The target was a RiboL-PSP-HEPN domain-containing protein from Pseudomonadota.

Target sequence: MSFYQRIDNAIEICRQHVNQLDPTNIKDKELETYLVAGLVVLIVSEYEEYLESLFSKRADLCGDLHAANYIKKTLSQKFRSPDLSKINETLSRFDGVYKESFLNNIENSPEHAAWDSLMKARHAVVHKKGSLNLTFGELHQKYPLTKAVISQVESVLGVTS

Starting minibinder: NDDDKDERRAKLYRAAQDELIDKLKELSAEIGNLTPAEYRKKLKQAFKEFEEKLKKIDEESQQ

Co-folded model of the target and the binder:
Amino acid sequence: MSFYQRIDNAIEICRQHVNQLDPTNIKDKELETYLVAGLVVLIVSEYEEYLESLFSKRADLCGDLHAANYIKKTLSQKFRSPDLSKINETLSRFDGVYKESFLNNIENSPEHAAWDSLMKARHAVVHKKGSLNLTFGELHQKYPLTKAVISQVESVLGVTS
Amino acid sequence: NDDDKDERRAKLYRAAQDELIDKLKELSAEIGNLTPAEYRKKLKQAFKEFEEKLKKIDEESQQ
Repeated sequence: MSFYQRIDNAIEICRQHVNQLDPTNIKDKELETYLVAGLVVLIVSEYEEYLESLFSKRADLCGDLHAANYIKKTLSQKFRSPDLSKINETLSRFDGVYKESFLNNIENSPEHAAWDSLMKARHAVVHKKGSLNLTFGELHQKYPLTKAVISQVESVLGVTS
Repeated sequence: NDDDKDERRAKLYRAAQDELIDKLKELSAEIGNLTPAEYRKKLKQAFKEFEEKLKKIDEESQQ
């Protein structure tokens, strides 16, 4: 599965529509906000699913079916719009060395800021759509940076899916 | 159980997202035949339908 290809295709389609909008028209700015909201929902949904699959695969490596199932059920209940604090918490429950390795490479980086900005945008879409101030251009710039968070989790856990 | 509900919610979200993207593709292909007012109306309607589907999915997941 290439969820990055799904995201890239959606971004390109939305870019085509943003290009048809007048940035000085207030109704067109509202339509741009809808396009960005749709992309945020899609991107975060793909990331939630993929991160859960990475942690689940790591749990399966322990070789105990019941313990792995318990871990997987716990993950599905807690893993919605996970900011870096939630990712760190989850990593540390497997091993504190995982948390340390992750933080050493991601803390205080543009990638950290981009990831948390994306998750904050997702919360805004659900609860206060009028407060979503992220433009398409900003999302387009931030999204590539968020991939580093995924790659770092893969590297720390030693798994891919 | 909770795992089945999470998997069903994820599948329904993905289906709604795919439907939105398909509608946007179709709109891109016909944009040359639309007035600006017609285009904006169709775009807004596509997102209204998408939002309504997400609300339904979220409500069903809370049962």

All structures and binding effects here were predicted from computer-generated interfaces, and none was measured.

The first round made the replacement R14Q in the binder's first helix, which, per the model, probably lowered affinity for the target. R14 had formed salt bridges with the target's E46 and E49, despite lying near its like-charged R6. Glutamine only grazed R6 and E46, and the bridge from binder D18 to target R6 also disappeared. Pairing with the acidic patch was apparently worth more than relief from the neighbouring positive charge.

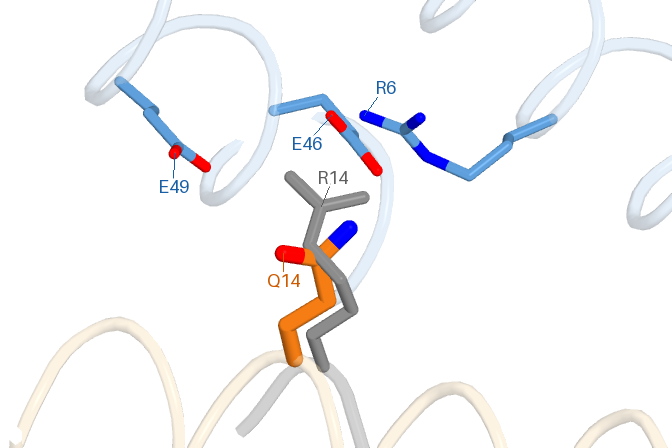
R14Q beside target R6, E46 and E49, with the old side chain in gray, the new one in orange and target residues in blue. Throughout, dashed lines are the polar contacts of just the one model drawn; the text follows the consensus of the predictions, so the two can differ.

Round two tried L54K in the second helix. Against the running best, still the starting design, it likely lost on binding by a wide margin. The leucine had only brushed target V41, yet with lysine the model could not place the binder reliably. A charge may have been costly beside that nonpolar side chain, or may have disturbed the packing of the binder's own helices.

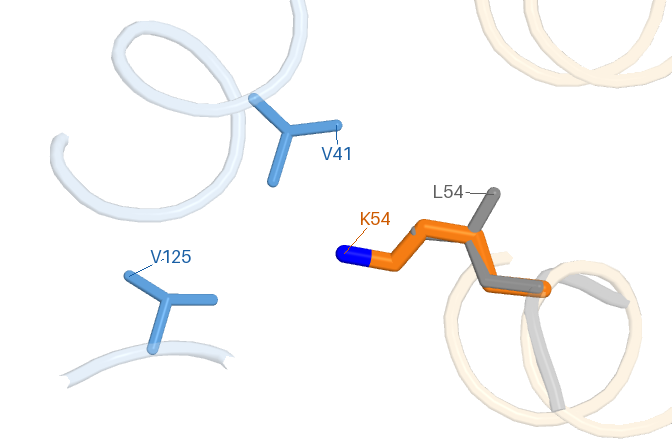
L54K, laid onto the earlier design's pose, with target V41 and V125.

Given S28L, in the first helix, the next variant was expected to fall far short of the running best. The serine had hydrogen-bonded to target H17, and the leucine variant found no convincing binding mode. Leucine has no hydroxyl to offer the histidine, and its bulk may not have fitted where the binder's L24, L27 and Y39 also gathered around that ring.

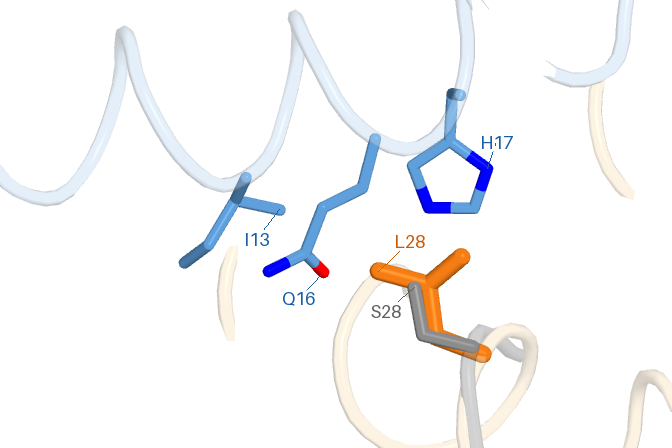
S28L, superimposed on the earlier design's pose, with target I13, Q16 and H17.

In round four, the model suggested that K44L in the second helix boosted affinity. The lysine had lain against target L31, while leucine kept that contact and also reached Y34. A branched hydrocarbon presumably suited this aliphatic and aromatic surface better than a flexible chain with a charged tip. K44L was carried forward.

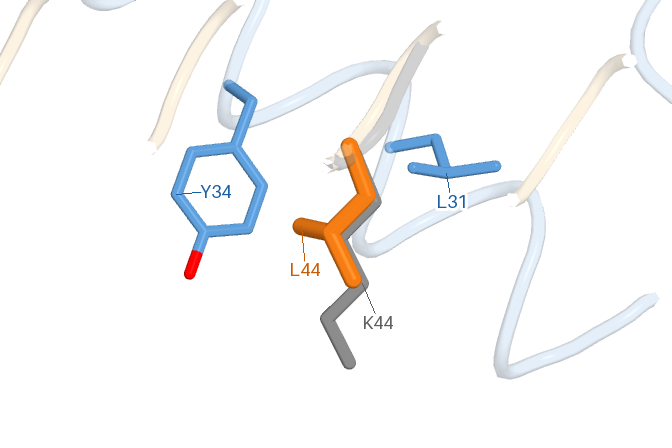
K44L beside target L31 and Y34.

Against this new running best, Q17R in the first helix likely lost heavily on binding. The glutamine had rested on target L42 and hydrogen-bonded to S45, but with arginine no dependable complex emerged. The longer side chain may have lacked room, and its charge may have sat badly near target R6.

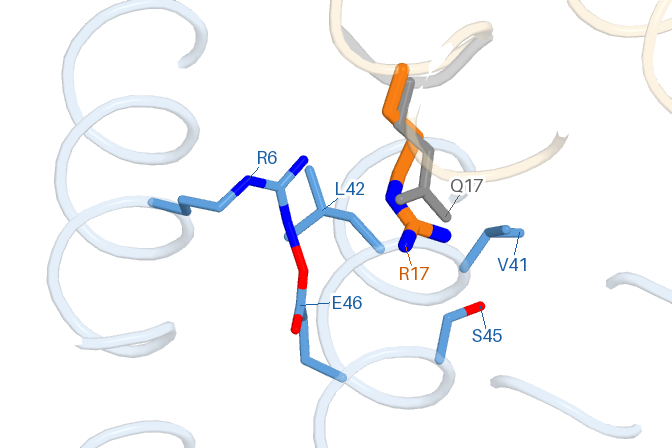
Q17R, placed on the earlier design's pose, with target R6, V41, L42, S45 and E46.

With K25M, also in the first helix, round six was expected to fall short of the running best. Lysine and methionine both packed against target I13, so the more hydrophobic residue bought no new partner. Further along the helix, binder R14 stopped packing against target R6, and D18 lost its salt bridge to the same arginine. A small shift of the helix could have been responsible, though the local contacts did not explain the result.

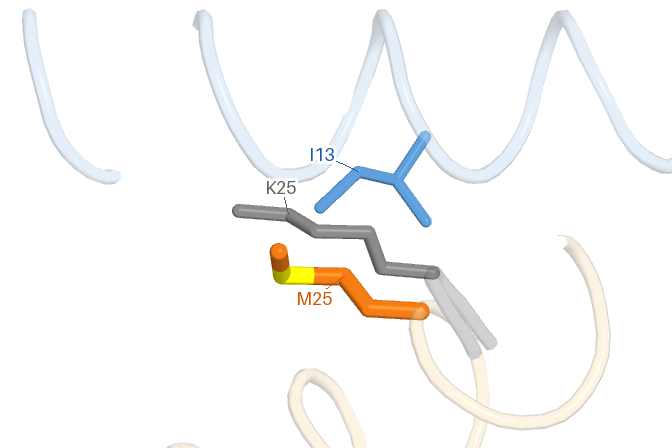
K25M next to target I13.

Round seven returned to position 17 with Q17N, which, per the model, probably boosted affinity greatly. Asparagine stayed against target L42 but gave up the hydrogen bond to S45, while binder I21 gained a contact with L42. Taken with the arginine result, this suggested a site with little room, where an amide shorter by one methylene let the helix settle better against the target. Q17N joined K44L in the running best.

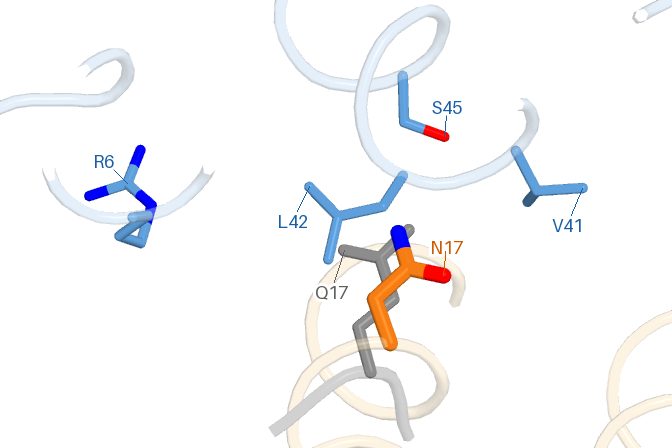
Q17N among target R6, V41, L42 and S45.

Against that design, A10K in the first helix likely won on binding. The alanine had touched target E49, and lysine preserved this packing while extending to a salt bridge with E52. Like R14 one turn away, it put a positive charge opposite the target's glutamates, which plausibly accounted for the gain. A10K was kept as well.

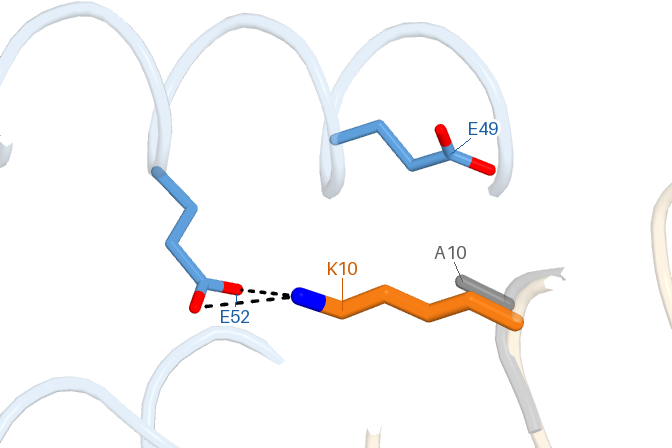
A10K facing target E49 and E52.

Given D3N, near the binder's N-terminus, the ninth variant was expected to roughly equal the running best. Aspartate and asparagine each lay against target K73 and hydrogen-bonded to S76. The negative charge therefore seemed dispensable, even beside a lysine. The running best retained D3.

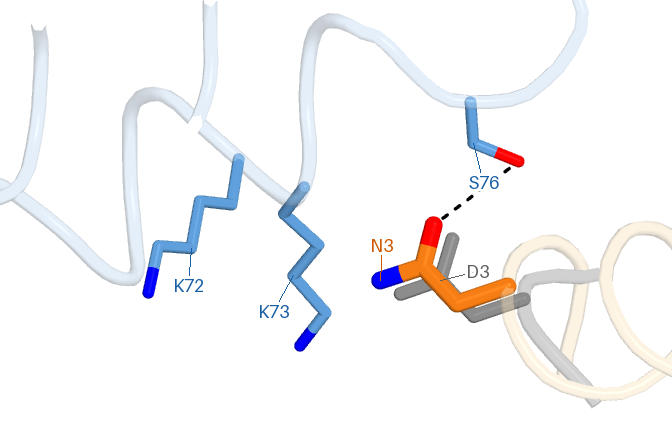
D3N with target K72, K73 and S76.

In round ten, the model indicated that L54D probably lowered affinity sharply. In the running best, L54 now packed against target V41, whereas aspartate made only glancing contact with V41 and R122. The first helix suffered too: D3 lost its hydrogen bond to target S76, K10 came off target E49, and R9 moved away from target R122. Since both charges had fared badly at position 54, the likeliest reading was that it needed a nonpolar side chain.

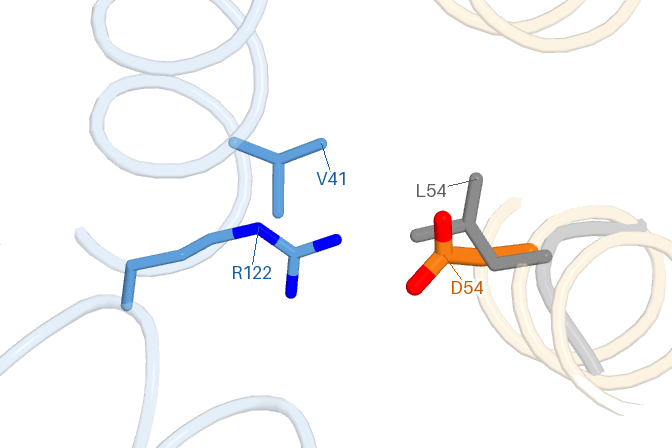
L54D near target V41 and R122.

Against the running best, A37E in the second helix likely tied on binding. Neither alanine nor glutamate had a lasting contact with the target, as would be natural for a position away from the interface. Binder R40 picked up packing against target D28, without evident benefit, and the replacement was not adopted.

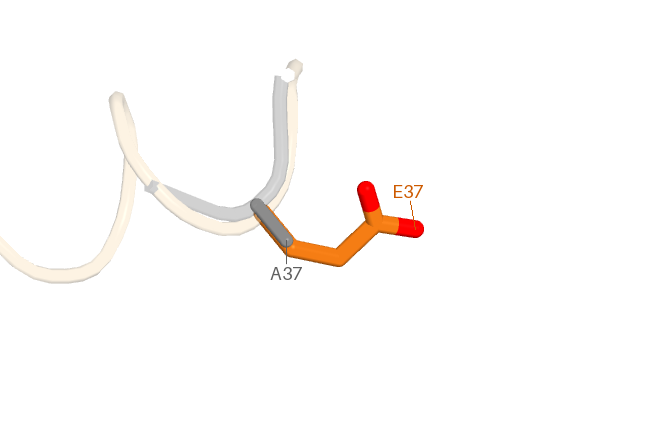
A37E, with no target residue close enough to be drawn.

With Y13W in the first helix, the round twelve variant was expected to bind far less well than the running best. Tyrosine had packed against target V41, and tryptophan reached both V41 and R122. However, binder K10 lost its packing on target E49, while D6 and R9 drew away from their like-charged target neighbours E52 and R122. The larger ring may have nudged this end of the helix out of position, outweighing both the added contact and the eased repulsion.

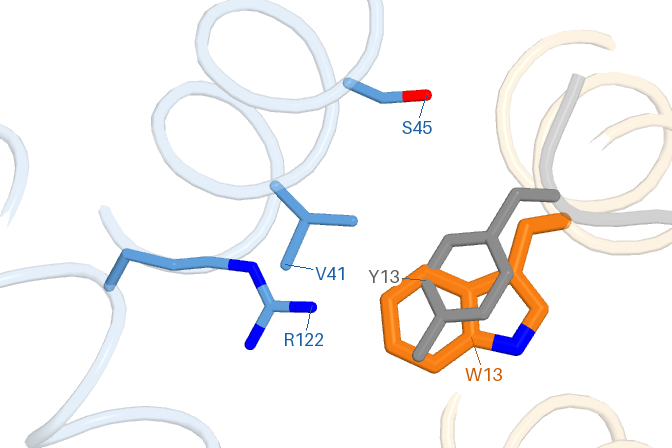
Y13W with target V41, S45 and R122.

Per the model, D6E in the first helix probably did little to alter affinity. The aspartate had formed a salt bridge with target R80 while sitting close to the acidic E52. Glutamate kept the bridge and escaped that neighbour, suggesting that the repulsion had cost little. D6 stayed.

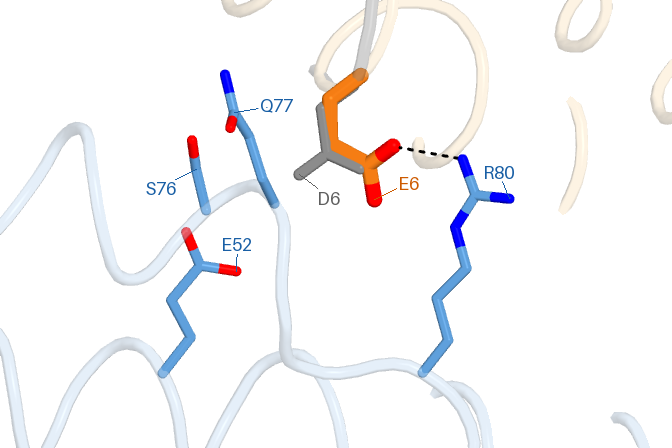
D6E amid target E52, S76, Q77 and R80.

Round fourteen tried E51L in the second helix, and it likely drew level with the running best on binding. Both side chains leaned on target Y34. Elsewhere, binder R9 gained a salt bridge to target E48, and binder L24 and L43 picked up target I13 and L35 respectively, while K10 lost its packing on target E49. These rearrangements seemed to amount to little, and the glutamate was retained.

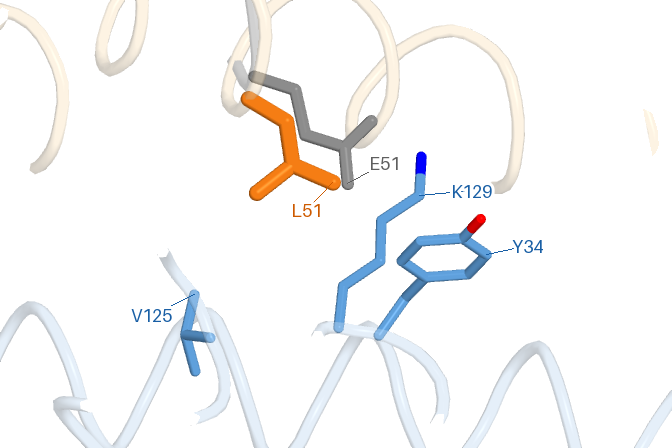
E51L with target Y34, V125 and K129.

Given L20S in the first helix, the next variant was expected to about match the running best. Leucine had only skimmed target G38, and serine made no consistent contact. Binder I21 came away from target L42, and binder E51 from target Y34, at no apparent cost. That also cautioned against crediting the I21 contact alone for the predicted gain from Q17N. L20 remained.

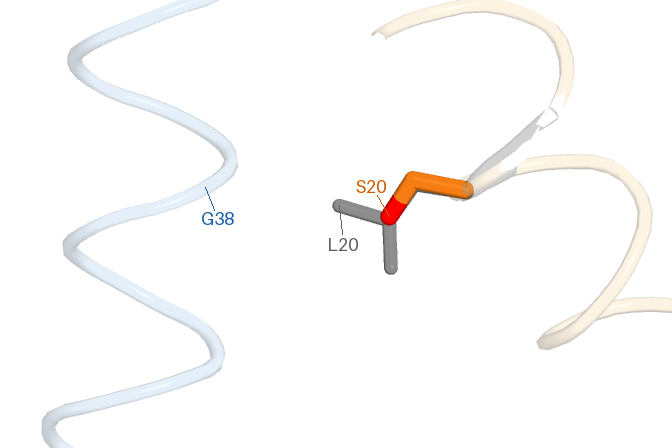
L20S opposite target G38.

In round sixteen, the model suggested that E51P left affinity essentially unchanged. Proline gave up the glutamate's contact with target Y34, and binder D3 and D6 lost their links to target S76 and R80. In exchange, binder R9 bridged to target E48, S28 hydrogen-bonded to target Q16, and L43 packed against target L35. These changes may have cancelled out, but proline usually disrupts a helix, and the contacts did not explain why it was tolerated. It was not carried forward.

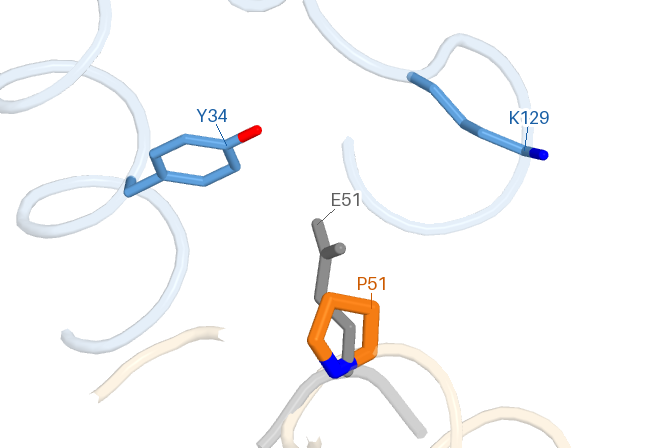
E51P with target Y34 and K129.

The best design overall combined A10K, Q17N and K44L. It was predicted to bind far better than the starting design, and its interface was modelled with confidence.

Final minibinder: NDDDKDERRKKLYRAANDELIDKLKELSAEIGNLTPAEYRKKLLQAFKEFEEKLKKIDEESQQ

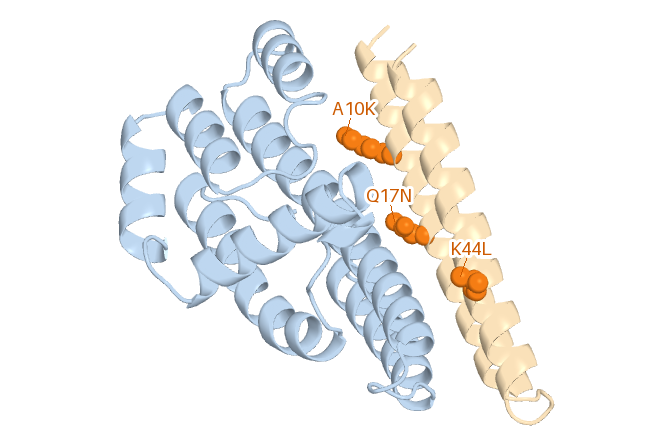
The whole final complex, with the target in pale blue, the binder in pale orange and the side chains that differ from the start as orange spheres.

For this target, the predictions favored two helices covering a nonpolar surface, with polar and charged contacts around it. On the first helix, they favored positive side chains at binder positions 10 and 14, facing the target's E46, E49 and E52. They also preferred tyrosine to tryptophan at 13 against target V41, a short asparagine at 17 against target L42, lysine to methionine at 25 against target I13, and a small hydrogen-bonding serine at 28 beside target H17. On the second helix, they favored leucine at 44 against target L31 and Y34, and at 54 against target V41. Binder I21, L24, L27, I31, Y39, R40, L43, F47 and F50 supplied much of the remaining modelled interface, but were never varied.

Binder positions 3, 6, 20, 37 and 51 tolerated the replacements tried without a predicted gain. The changes to avoid, according to the predictions, were removing the positive charge at 14 and, above all, putting a charge at 54 or a bulkier side chain at 13, 17 or 28.